Biochemist: Let's start with the surface the binder covers. The target is a nuclear transport factor 2 family protein from Pseudonocardia, and the covered patch is mostly greasy, built from helix, strand and loop residues, with some polar groups and an acidic spot. These are the two chains.

Target sequence: MNVEFVNDMPESRPTTDPLSTASAVPYPALTRAARELFRSIDAMDVAAVLEMFAEDCALRFANQERVLGRSGVRQVIEALFSGIRALNHSITGLWSGTWERGAVVSVESEVTYTGLDGVRLEPLPATSTLRIERGLIQDFRVFMDPSPLFPTET

Starting binder: QSLKEFFRRLARELRKYFRETIKKYSGKFKNPSLINLMRFFAFMFFKQLRRFMDENEDEADEEELREKFEKLKAKFKRLVKKLVQ

This is the structural model for those sequences.
Amino acid sequence: MNVEFVNDMPESRPTTDPLSTASAVPYPALTRAARELFRSIDAMDVAAVLEMFAEDCALRFANQERVLGRSGVRQVIEALFSGIRALNHSITGLWSGTWERGAVVSVESEVTYTGLDGVRLEPLPATSTLRIERGLIQDFRVFMDPSPLFPTET
Amino acid sequence: QSLKEFFRRLARELRKYFRETIKKYSGKFKNPSLINLMRFFAFMFFKQLRRFMDENEDEADEEELREKFEKLKAKFKRLVKKLVQ
Repeated sequence: MNVEFVNDMPESRPTTDPLSTASAVPYPALTRAARELFRSIDAMDVAAVLEMFAEDCALRFANQERVLGRSGVRQVIEALFSGIRALNHSITGLWSGTWERGAVVSVESEVTYTGLDGVRLEPLPATSTLRIERGLIQDFRVFMDPSPLFPTET
Repeated sequence: QSLKEFFRRLARELRKYFRETIKKYSGKFKNPSLINLMRFFAFMFFKQLRRFMDENEDEADEEELREKFEKLKAKFKRLVKKLVQ
């Protein structure tokens, strides 16, 4: 089945439809921020990643407990980076919208982890939402099926 | 054949070690989501042992497999200890 989507932000045009004037943050700025986040993660640059988060942010990976605050995010990403050699996000889709306190970006990607022995795992599909407030990530959620990472037998 | 059986026994021992180590430290993790990261790392370390066996089947012996096994256990314990407190 082929599904054709226009995934780029449409050009701004005058219109009588009030919905066309509702955006608070330009789509190119949102896509740049999303790409910068994943570039910083792929560089395994803890400081660069954390600077994009609000001090009172939240992070949730899959169905795990919510992680609160910049210090909680630091703990989680430092843990991840200490146990892998590399990771890479290949972004396959970007979408944007709004929430009550600002913009939100949805990101589709394929994530490839490289173990400490240098062996690359098969890419895993993931989607993420980034809720933005005052230019910082207020809430970051990652949705993925982690079951390929936890085999049920020997 | 006997090397493959020895590997299977080591693999079971390694999985048990990872499970017990995570359980021993689970109450000491500051962030409960770290438990799942440790499980992910255990999976990756197990794949390292299996790959070592697959790549060295004709050249490796039981002593070399045991040595690799012990190194992976030590590396895993160091990771877990880094993440507590």

Structural biologist: The binder is a small helical protein, and its second helix does most of the touching. Phe41 and Leu37 lie on the target's Ala79 and Leu80, Phe40 reaches Tyr113 and Leu149, and Gln48 sits by Asp117. Both the structures and the effects on binding discussed here are computed, not measured in an experiment.

Biochemist: The first candidate carries three edits: Asn31 to Phe, in the loop before helix 2, plus Arg39 to Gln and Gln48 to Met, both on helix 2. How does it compare with the start?

Structural biologist: It is predicted to bind worse, so the starting design stays as the reference. Asn31 only grazes the target's Val67, Gly72, Gln75 and Val76, while Arg39 rests on Phe150 and Gln48 on Asp117. The model cannot place the edited binder reliably, so its new contacts are unknown. Losing polar character beside Asp117 may hurt, but the three edits can't be separated.

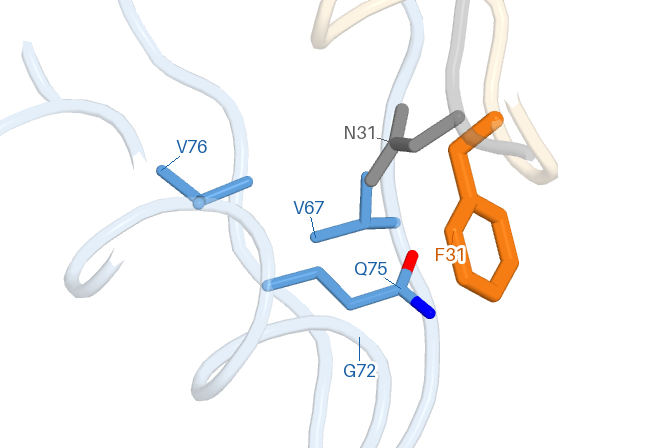
Asn31 to Phe, with the target's Val67, Gly72, Gln75 and Val76; the old side chain is gray, the new one orange and the target blue. Only one of the repeated predictions is pictured each time, with dashes for its possible hydrogen bonds; the discussion ignores those that don't recur across predictions.

Biochemist: Next is a single edit on helix 2, Asn36 to Phe.

Structural biologist: This one is predicted to bind better, and it becomes the reference. Asn36 touched only Gln64 of the target; Phe36 covers Phe61, Gln64 and Met144. A large aromatic ring probably suits that greasy pocket better than a small polar group. Asn31 also gains contacts, with Val67, Gly72 and Gln75, although Phe43 and Lys47 each give one up.

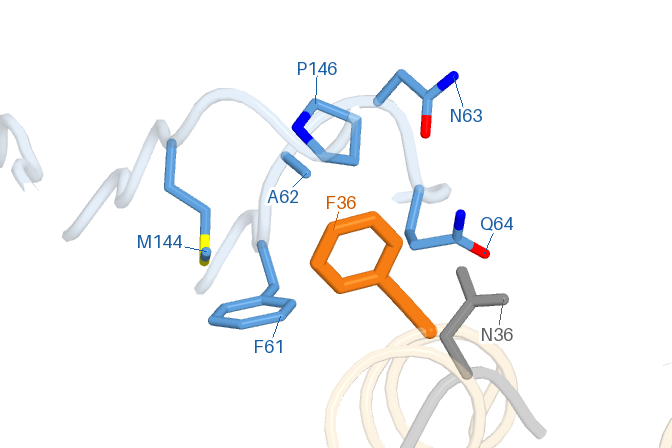
Asn36 to Phe, near the target's Phe61, Gln64, Met144 and Pro146.

Biochemist: On that reference, take Asn31 to Gln together with Phe43 to Pro, the latter in the middle of helix 2.

Structural biologist: The pair is predicted to weaken binding severely, and the reference is unchanged. Asn31 had been hydrogen-bonding to Gln75 and to the backbone of Gly72, and Phe43 had been lying on Leu124, Pro148 and Leu149. No dependable placement comes out for the edited binder. Proline tends to break helices, which is a likely part of the trouble, though Gln31 may contribute.

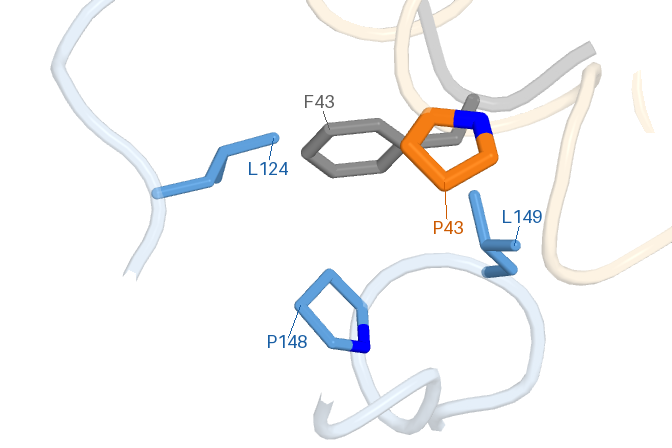
Phe43 to Pro, laid onto the earlier design's pose, with the target's Leu124, Pro148 and Leu149.

Biochemist: What about Phe36 to Asn, Arg39 to Asn and Gln48 to Met, all on helix 2?

Structural biologist: Binding is predicted to be far worse, so the reference holds. Position 36 returns to its original asparagine, which would give up the ring's cover over Phe61 and Met144. Arg39 had been on Phe150 and Gln48 on Asp117. The modelled pose is too uncertain to show what replaces those contacts. Loss of the aromatic ring is a plausible cause, but the other two edits share the blame.

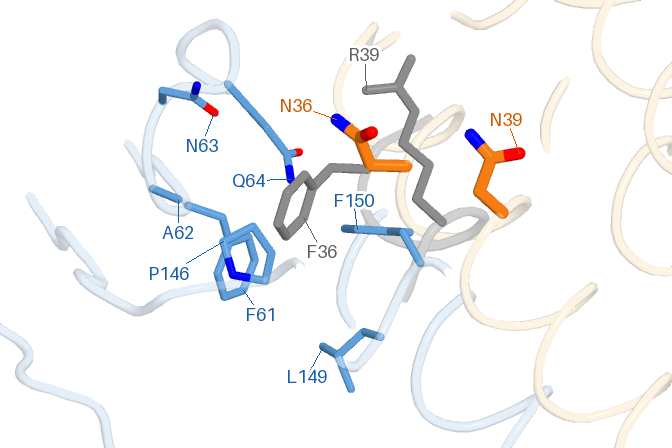
Phe36 to Asn and Arg39 to Asn, near the target's Phe61, Gln64, Pro146 and Phe150.

Biochemist: Now Leu37 to Gln with Arg39 to Ile, two neighbors on the same helix.

Structural biologist: Much weaker binding is predicted, and the reference stays. Leu37 sits against Val76, Ala79 and Leu80 on a target helix, and Arg39 lies on Phe150. The model gives no trustworthy position for the new side chains. Polar glutamine is probably a poor match for that greasy helix face, yet the pair doesn't tell us how much each edit costs.

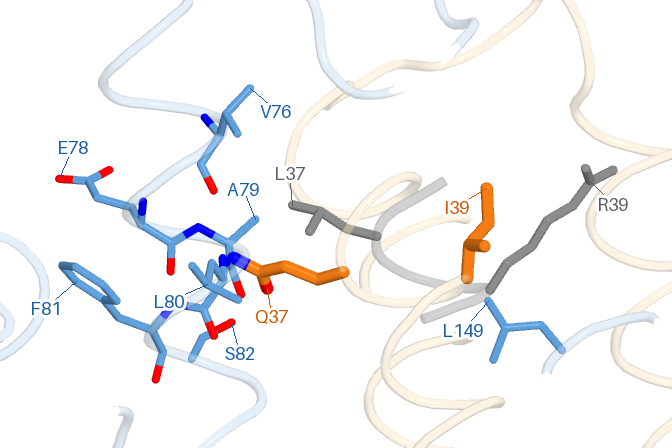
Leu37 to Gln and Arg39 to Ile, laid onto the earlier design's pose, with the target's Val76, Ala79, Leu80 and Leu149.

Biochemist: And if position 37 stays greasy? Leu37 to Val, with Arg39 to Leu.

Structural biologist: That is also predicted to bind far worse, and the reference remains in place. The starting contacts are the same: Leu37 on Val76, Ala79 and Leu80, and Arg39 on Phe150. Again, the edited complex isn't modelled firmly enough to read. Valine is smaller than leucine and may fill the site less well, but the change at 39 could matter just as much.

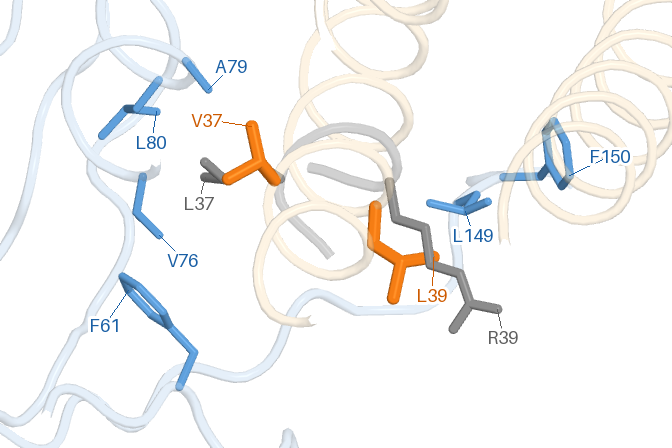
Leu37 to Val and Arg39 to Leu, near the target's Val76, Ala79, Leu80 and Phe150.

Biochemist: Here is a lone edit further along helix 2: Met44 to Phe.

Structural biologist: It is predicted to bind worse, so it isn't carried forward. Met44 touches Ile84, Tyr113 and Leu121. Phe44 keeps Tyr113 and Leu121 and adds Thr114 and Gly115, but leaves Ile84. The rigid ring may fit less well here than flexible methionine; the number of neighbors alone would not have predicted the loss.

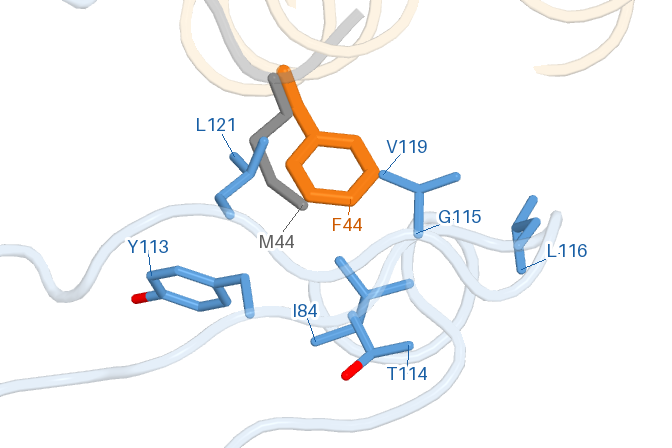
Met44 to Phe, near the target's Ile84, Tyr113, Thr114, Gly115 and Leu121.

Biochemist: Another single edit, Phe41 to Leu, on the face that meets the target's helix.

Structural biologist: The prediction is again for weaker binding, and the reference is kept. Phe41 lies over Leu80 and Gly83. With leucine there, the binder's position is no longer modelled with confidence. Leucine is still greasy, so the likely loss is the size and flat shape of the aromatic ring.

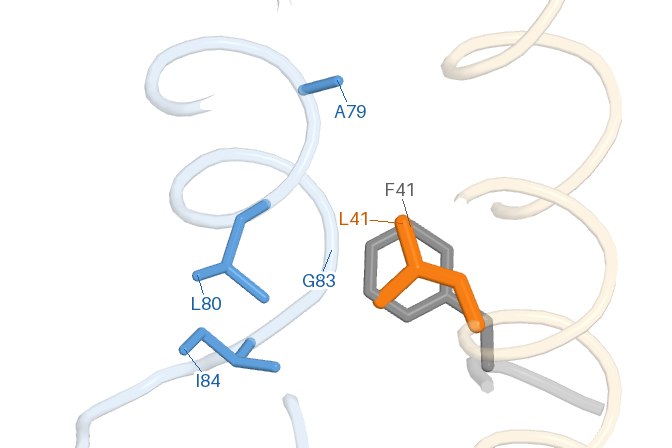
Phe41 to Leu, near the target's Ala79, Leu80, Gly83 and Ile84.

Biochemist: Then three edits on helix 2: Phe43 to Gln, Gln48 to Glu and Arg50 to Gln.

Structural biologist: Together they are predicted to strengthen binding, and this candidate becomes the new reference. Gln43 swaps Phe43's contacts with Leu124, Pro148 and Leu149 for one with Phe150. Glu48 stays against Asp117 despite the like charges, while the binder's Arg51 gains a salt bridge to that aspartate. Arg50 touches nothing steadily before or after. That salt bridge may help, but Lys68 loses its own with Asp117, and no single edit can take the credit.

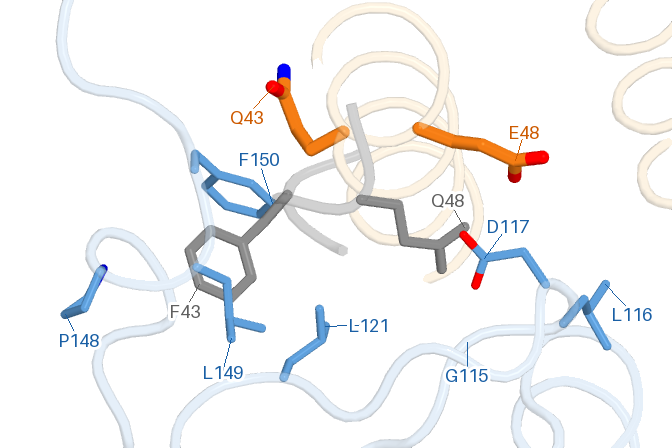
Phe43 to Gln and Gln48 to Glu, near the target's Asp117, Pro148, Leu149 and Phe150.

Biochemist: From there, Phe40 to Val, Phe41 to Ser and Lys47 to Trp, also on helix 2.

Structural biologist: This candidate is predicted to bind much worse, leaving the reference as it was. Phe40 covers Tyr113, Pro146 and Leu149; Phe41 covers Ala79, Leu80 and Gly83; Lys47 hydrogen-bonds to the backbone of Leu149. The edited complex has no reliable pose. Shrinking two aromatic side chains probably strips cover from greasy target residues, though tryptophan's share is unknown.

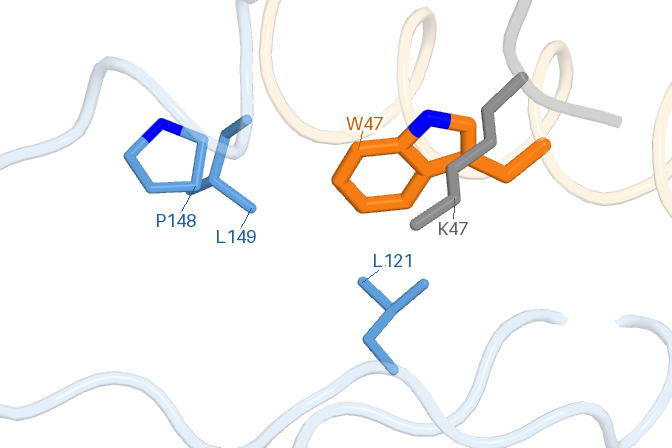
Lys47 to Trp, near the target's Leu121, Pro148 and Leu149.

Biochemist: Back to the loop before helix 2: Lys30 to Tyr and Asn31 to Ser.

Structural biologist: A large loss of binding is predicted, so the reference doesn't move. Lys30 rests on Gln75, while Asn31 touches Val67 and hydrogen-bonds to Gln75. The new arrangement can't be modelled with any certainty. Serine is shorter than asparagine and may not reach the same partners, but Tyr30 could equally be at fault.

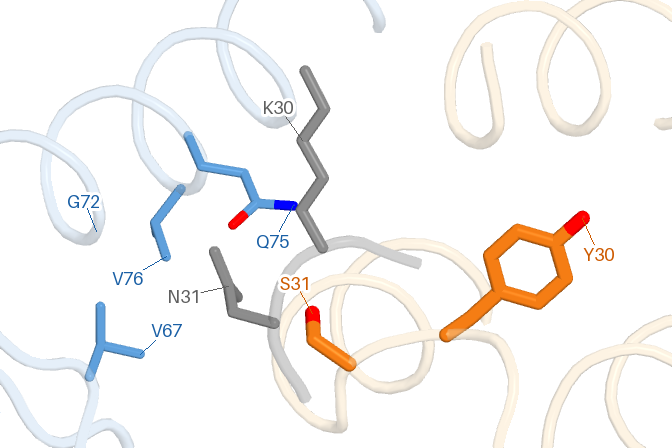
Lys30 to Tyr and Asn31 to Ser, near the target's Val67, Gly72, Gln75 and Val76.

Biochemist: Glu48 sits beside an aspartate, so what does Glu48 to Arg do?

Structural biologist: It is predicted to weaken binding greatly, and the reference keeps Glu48. Arg48 does form a salt bridge with Asp117 and also touches Val119. Meanwhile, Arg51 loses its salt bridge to the same aspartate, and Phe45 comes off Leu116. One arginine may simply be displacing another, but the contacts don't fully explain so large a drop.

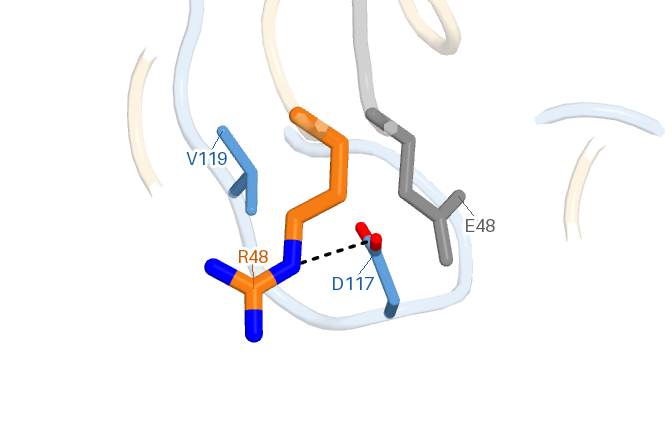
Glu48 to Arg, near the target's Asp117 and Val119.

Biochemist: One edit next, Phe45 to Gln on helix 2.

Structural biologist: Predicted binding falls sharply, and the reference stands. Phe45 has a single steady neighbor, Leu116, yet changing it alone leaves the model without a dependable pose. Polar glutamine is likely a poor partner for that leucine.

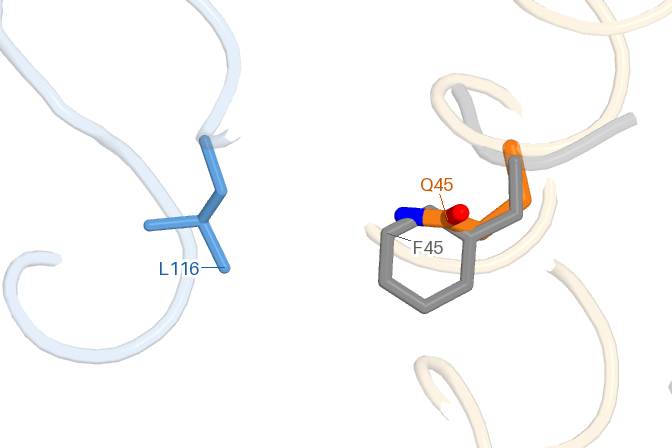
Phe45 to Gln, near the target's Leu116.

Biochemist: Now a pair: Pro32 to Ser, at the start of helix 2, and Lys47 to Gly, further along it.

Structural biologist: The pair is predicted to bind far better, and it becomes the reference. Pro32 only leaned on Glu65. Ser32 hydrogen-bonds to Gln64 and to the backbone of Glu65, so a small polar group seems to suit this polar edge. Gly47 gives up the lysine's hydrogen bond to the backbone of Leu149, and Lys82 gains contact with Ser82. The two edits weren't tested apart, so the gain belongs to the pair.

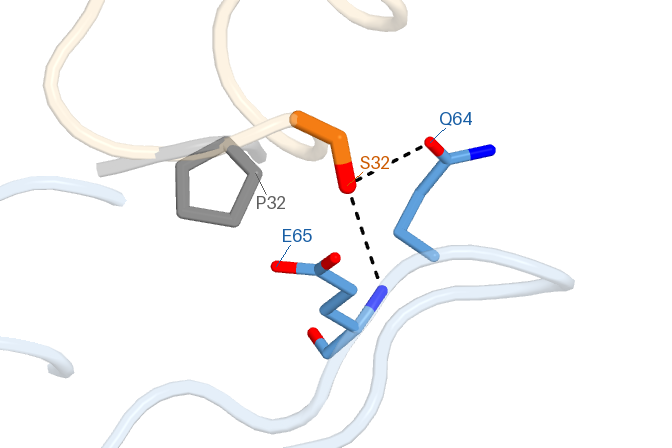
Pro32 to Ser, near the target's Gln64 and Glu65.

Biochemist: Right next to that serine, Ser33 to Val, combined with Phe41 to Asn and Phe46 to Leu.

Structural biologist: Much worse binding is predicted, so the reference is retained. Val33 makes fuller contact with Phe61, Gln64, Val67 and Val76 than Ser33 did. Asn41, however, trades the ring's cover over Ala79, Leu80 and Gly83 for hydrogen bonds to the backbone of Ala79 and Gly83. Position 46 has no steady contact either way. Losing the greasy ring may outweigh the gains, though the three edits remain tangled.

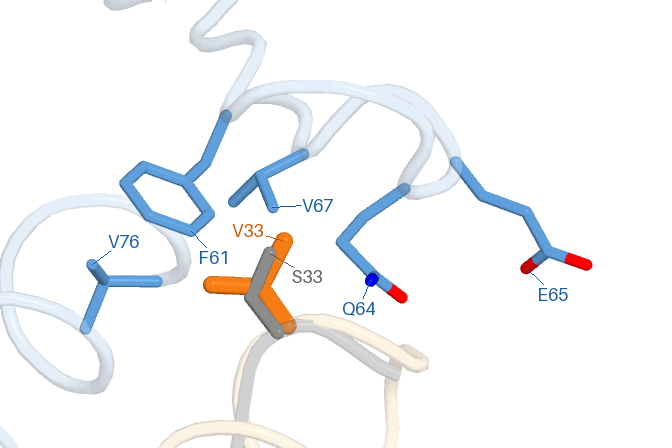
Ser33 to Val, near the target's Phe61, Gln64, Glu65, Val67 and Val76.

Biochemist: Phe41 to Asn again, this time with Ala74 to Glu on helix 3.

Structural biologist: The outcome is another large predicted loss, and the reference survives. Asn41 hydrogen-bonds to the backbone of Ala79 but no longer covers Leu80 or Gly83. Residue 74 touches nothing steadily in either version. Swapping an aromatic ring for a polar group is the likelier problem, without proof that Glu74 is harmless.

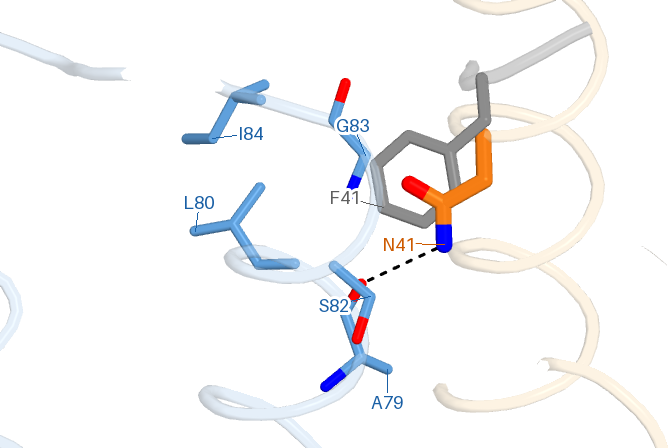
Phe41 to Asn, near the target's Ala79, Leu80, Ser82, Gly83 and Ile84.

Biochemist: And Phe41 to Asn with its neighbor, Ala42 to Gly?

Structural biologist: This too is predicted to bind far worse, with no change of reference. Asn41 hydrogen-bonds to the backbone of Ala79 and Gly83 and still touches Gly83, but its contact with Leu80 is gone. Position 42 has no steady target contact. Glycine loosens helices, so it may add to the cost of losing the ring.

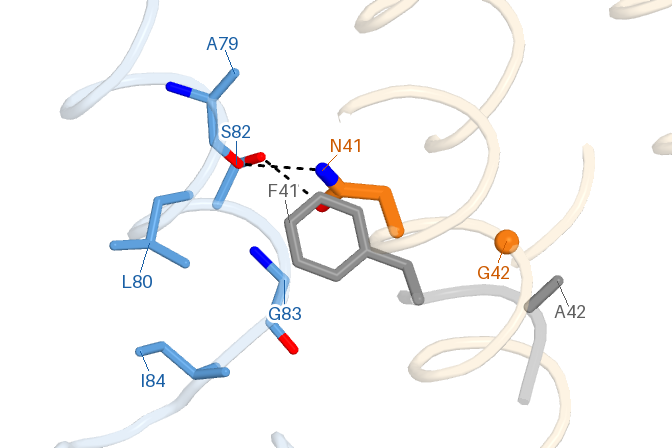
Phe41 to Asn and Ala42 to Gly, near the target's Ala79, Leu80, Gly83 and Ile84.

Biochemist: Then two edits near the front of the chain: Gln1 to Met and Arg9 to Lys, on helix 1.

Structural biologist: Predicted binding is about the same, so the reference is not replaced. Neither position has a steady target contact before or after, which probably explains the lack of effect.

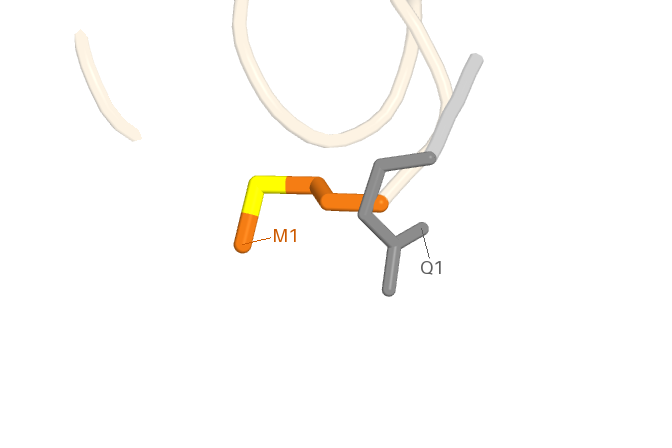
Gln1 to Met, with no target residue close enough to be drawn.

Biochemist: So which design comes out on top?

Structural biologist: The reference with Ser32 and Gly47, which also carries Phe36, Gln43, Glu48 and Gln50. It is predicted to bind far better than the start.

Best design: QSLKEFFRRLARELRKYFRETIKKYSGKFKNSSLIFLMRFFAQMFFGELQRFMDENEDEADEEELREKFEKLKAKFKRLVKKLVQ

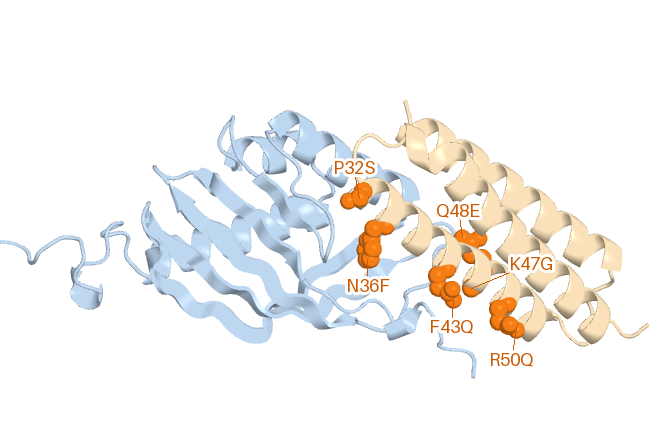
The whole final complex, with the target pale blue, the binder pale orange and the side chains that differ from the start shown as orange spheres.

Biochemist: What does this target want from a binder, then?

Structural biologist: The predictions favor a helix with a greasy face. Phe36, tested alone, suits the pocket around Phe61. Phe41 belongs over Ala79, Leu80 and Gly83: leucine alone loses, and asparagine or serine loses in company. Phe45 against Leu116 should not become glutamine, and Met44 is favored over phenylalanine, so a bigger ring isn't always better. Leu37 and Phe40 look worth keeping, but their replacements were always tested alongside other edits.

Biochemist: And the polar positions?

Structural biologist: Near Asp117, keep Arg51 and prefer Glu48 to arginine, even though the charges alone would suggest otherwise. At the Gln64 and Glu65 edge, Ser32 looks suitable, with its credit shared with Gly47. Asn31 and Arg39 are best left alone, since every combination that changed either one lost, though neither was tested by itself. Avoid proline at 43, where glutamine sits in a winning combination, and avoid trading greasy cover for a few hydrogen bonds.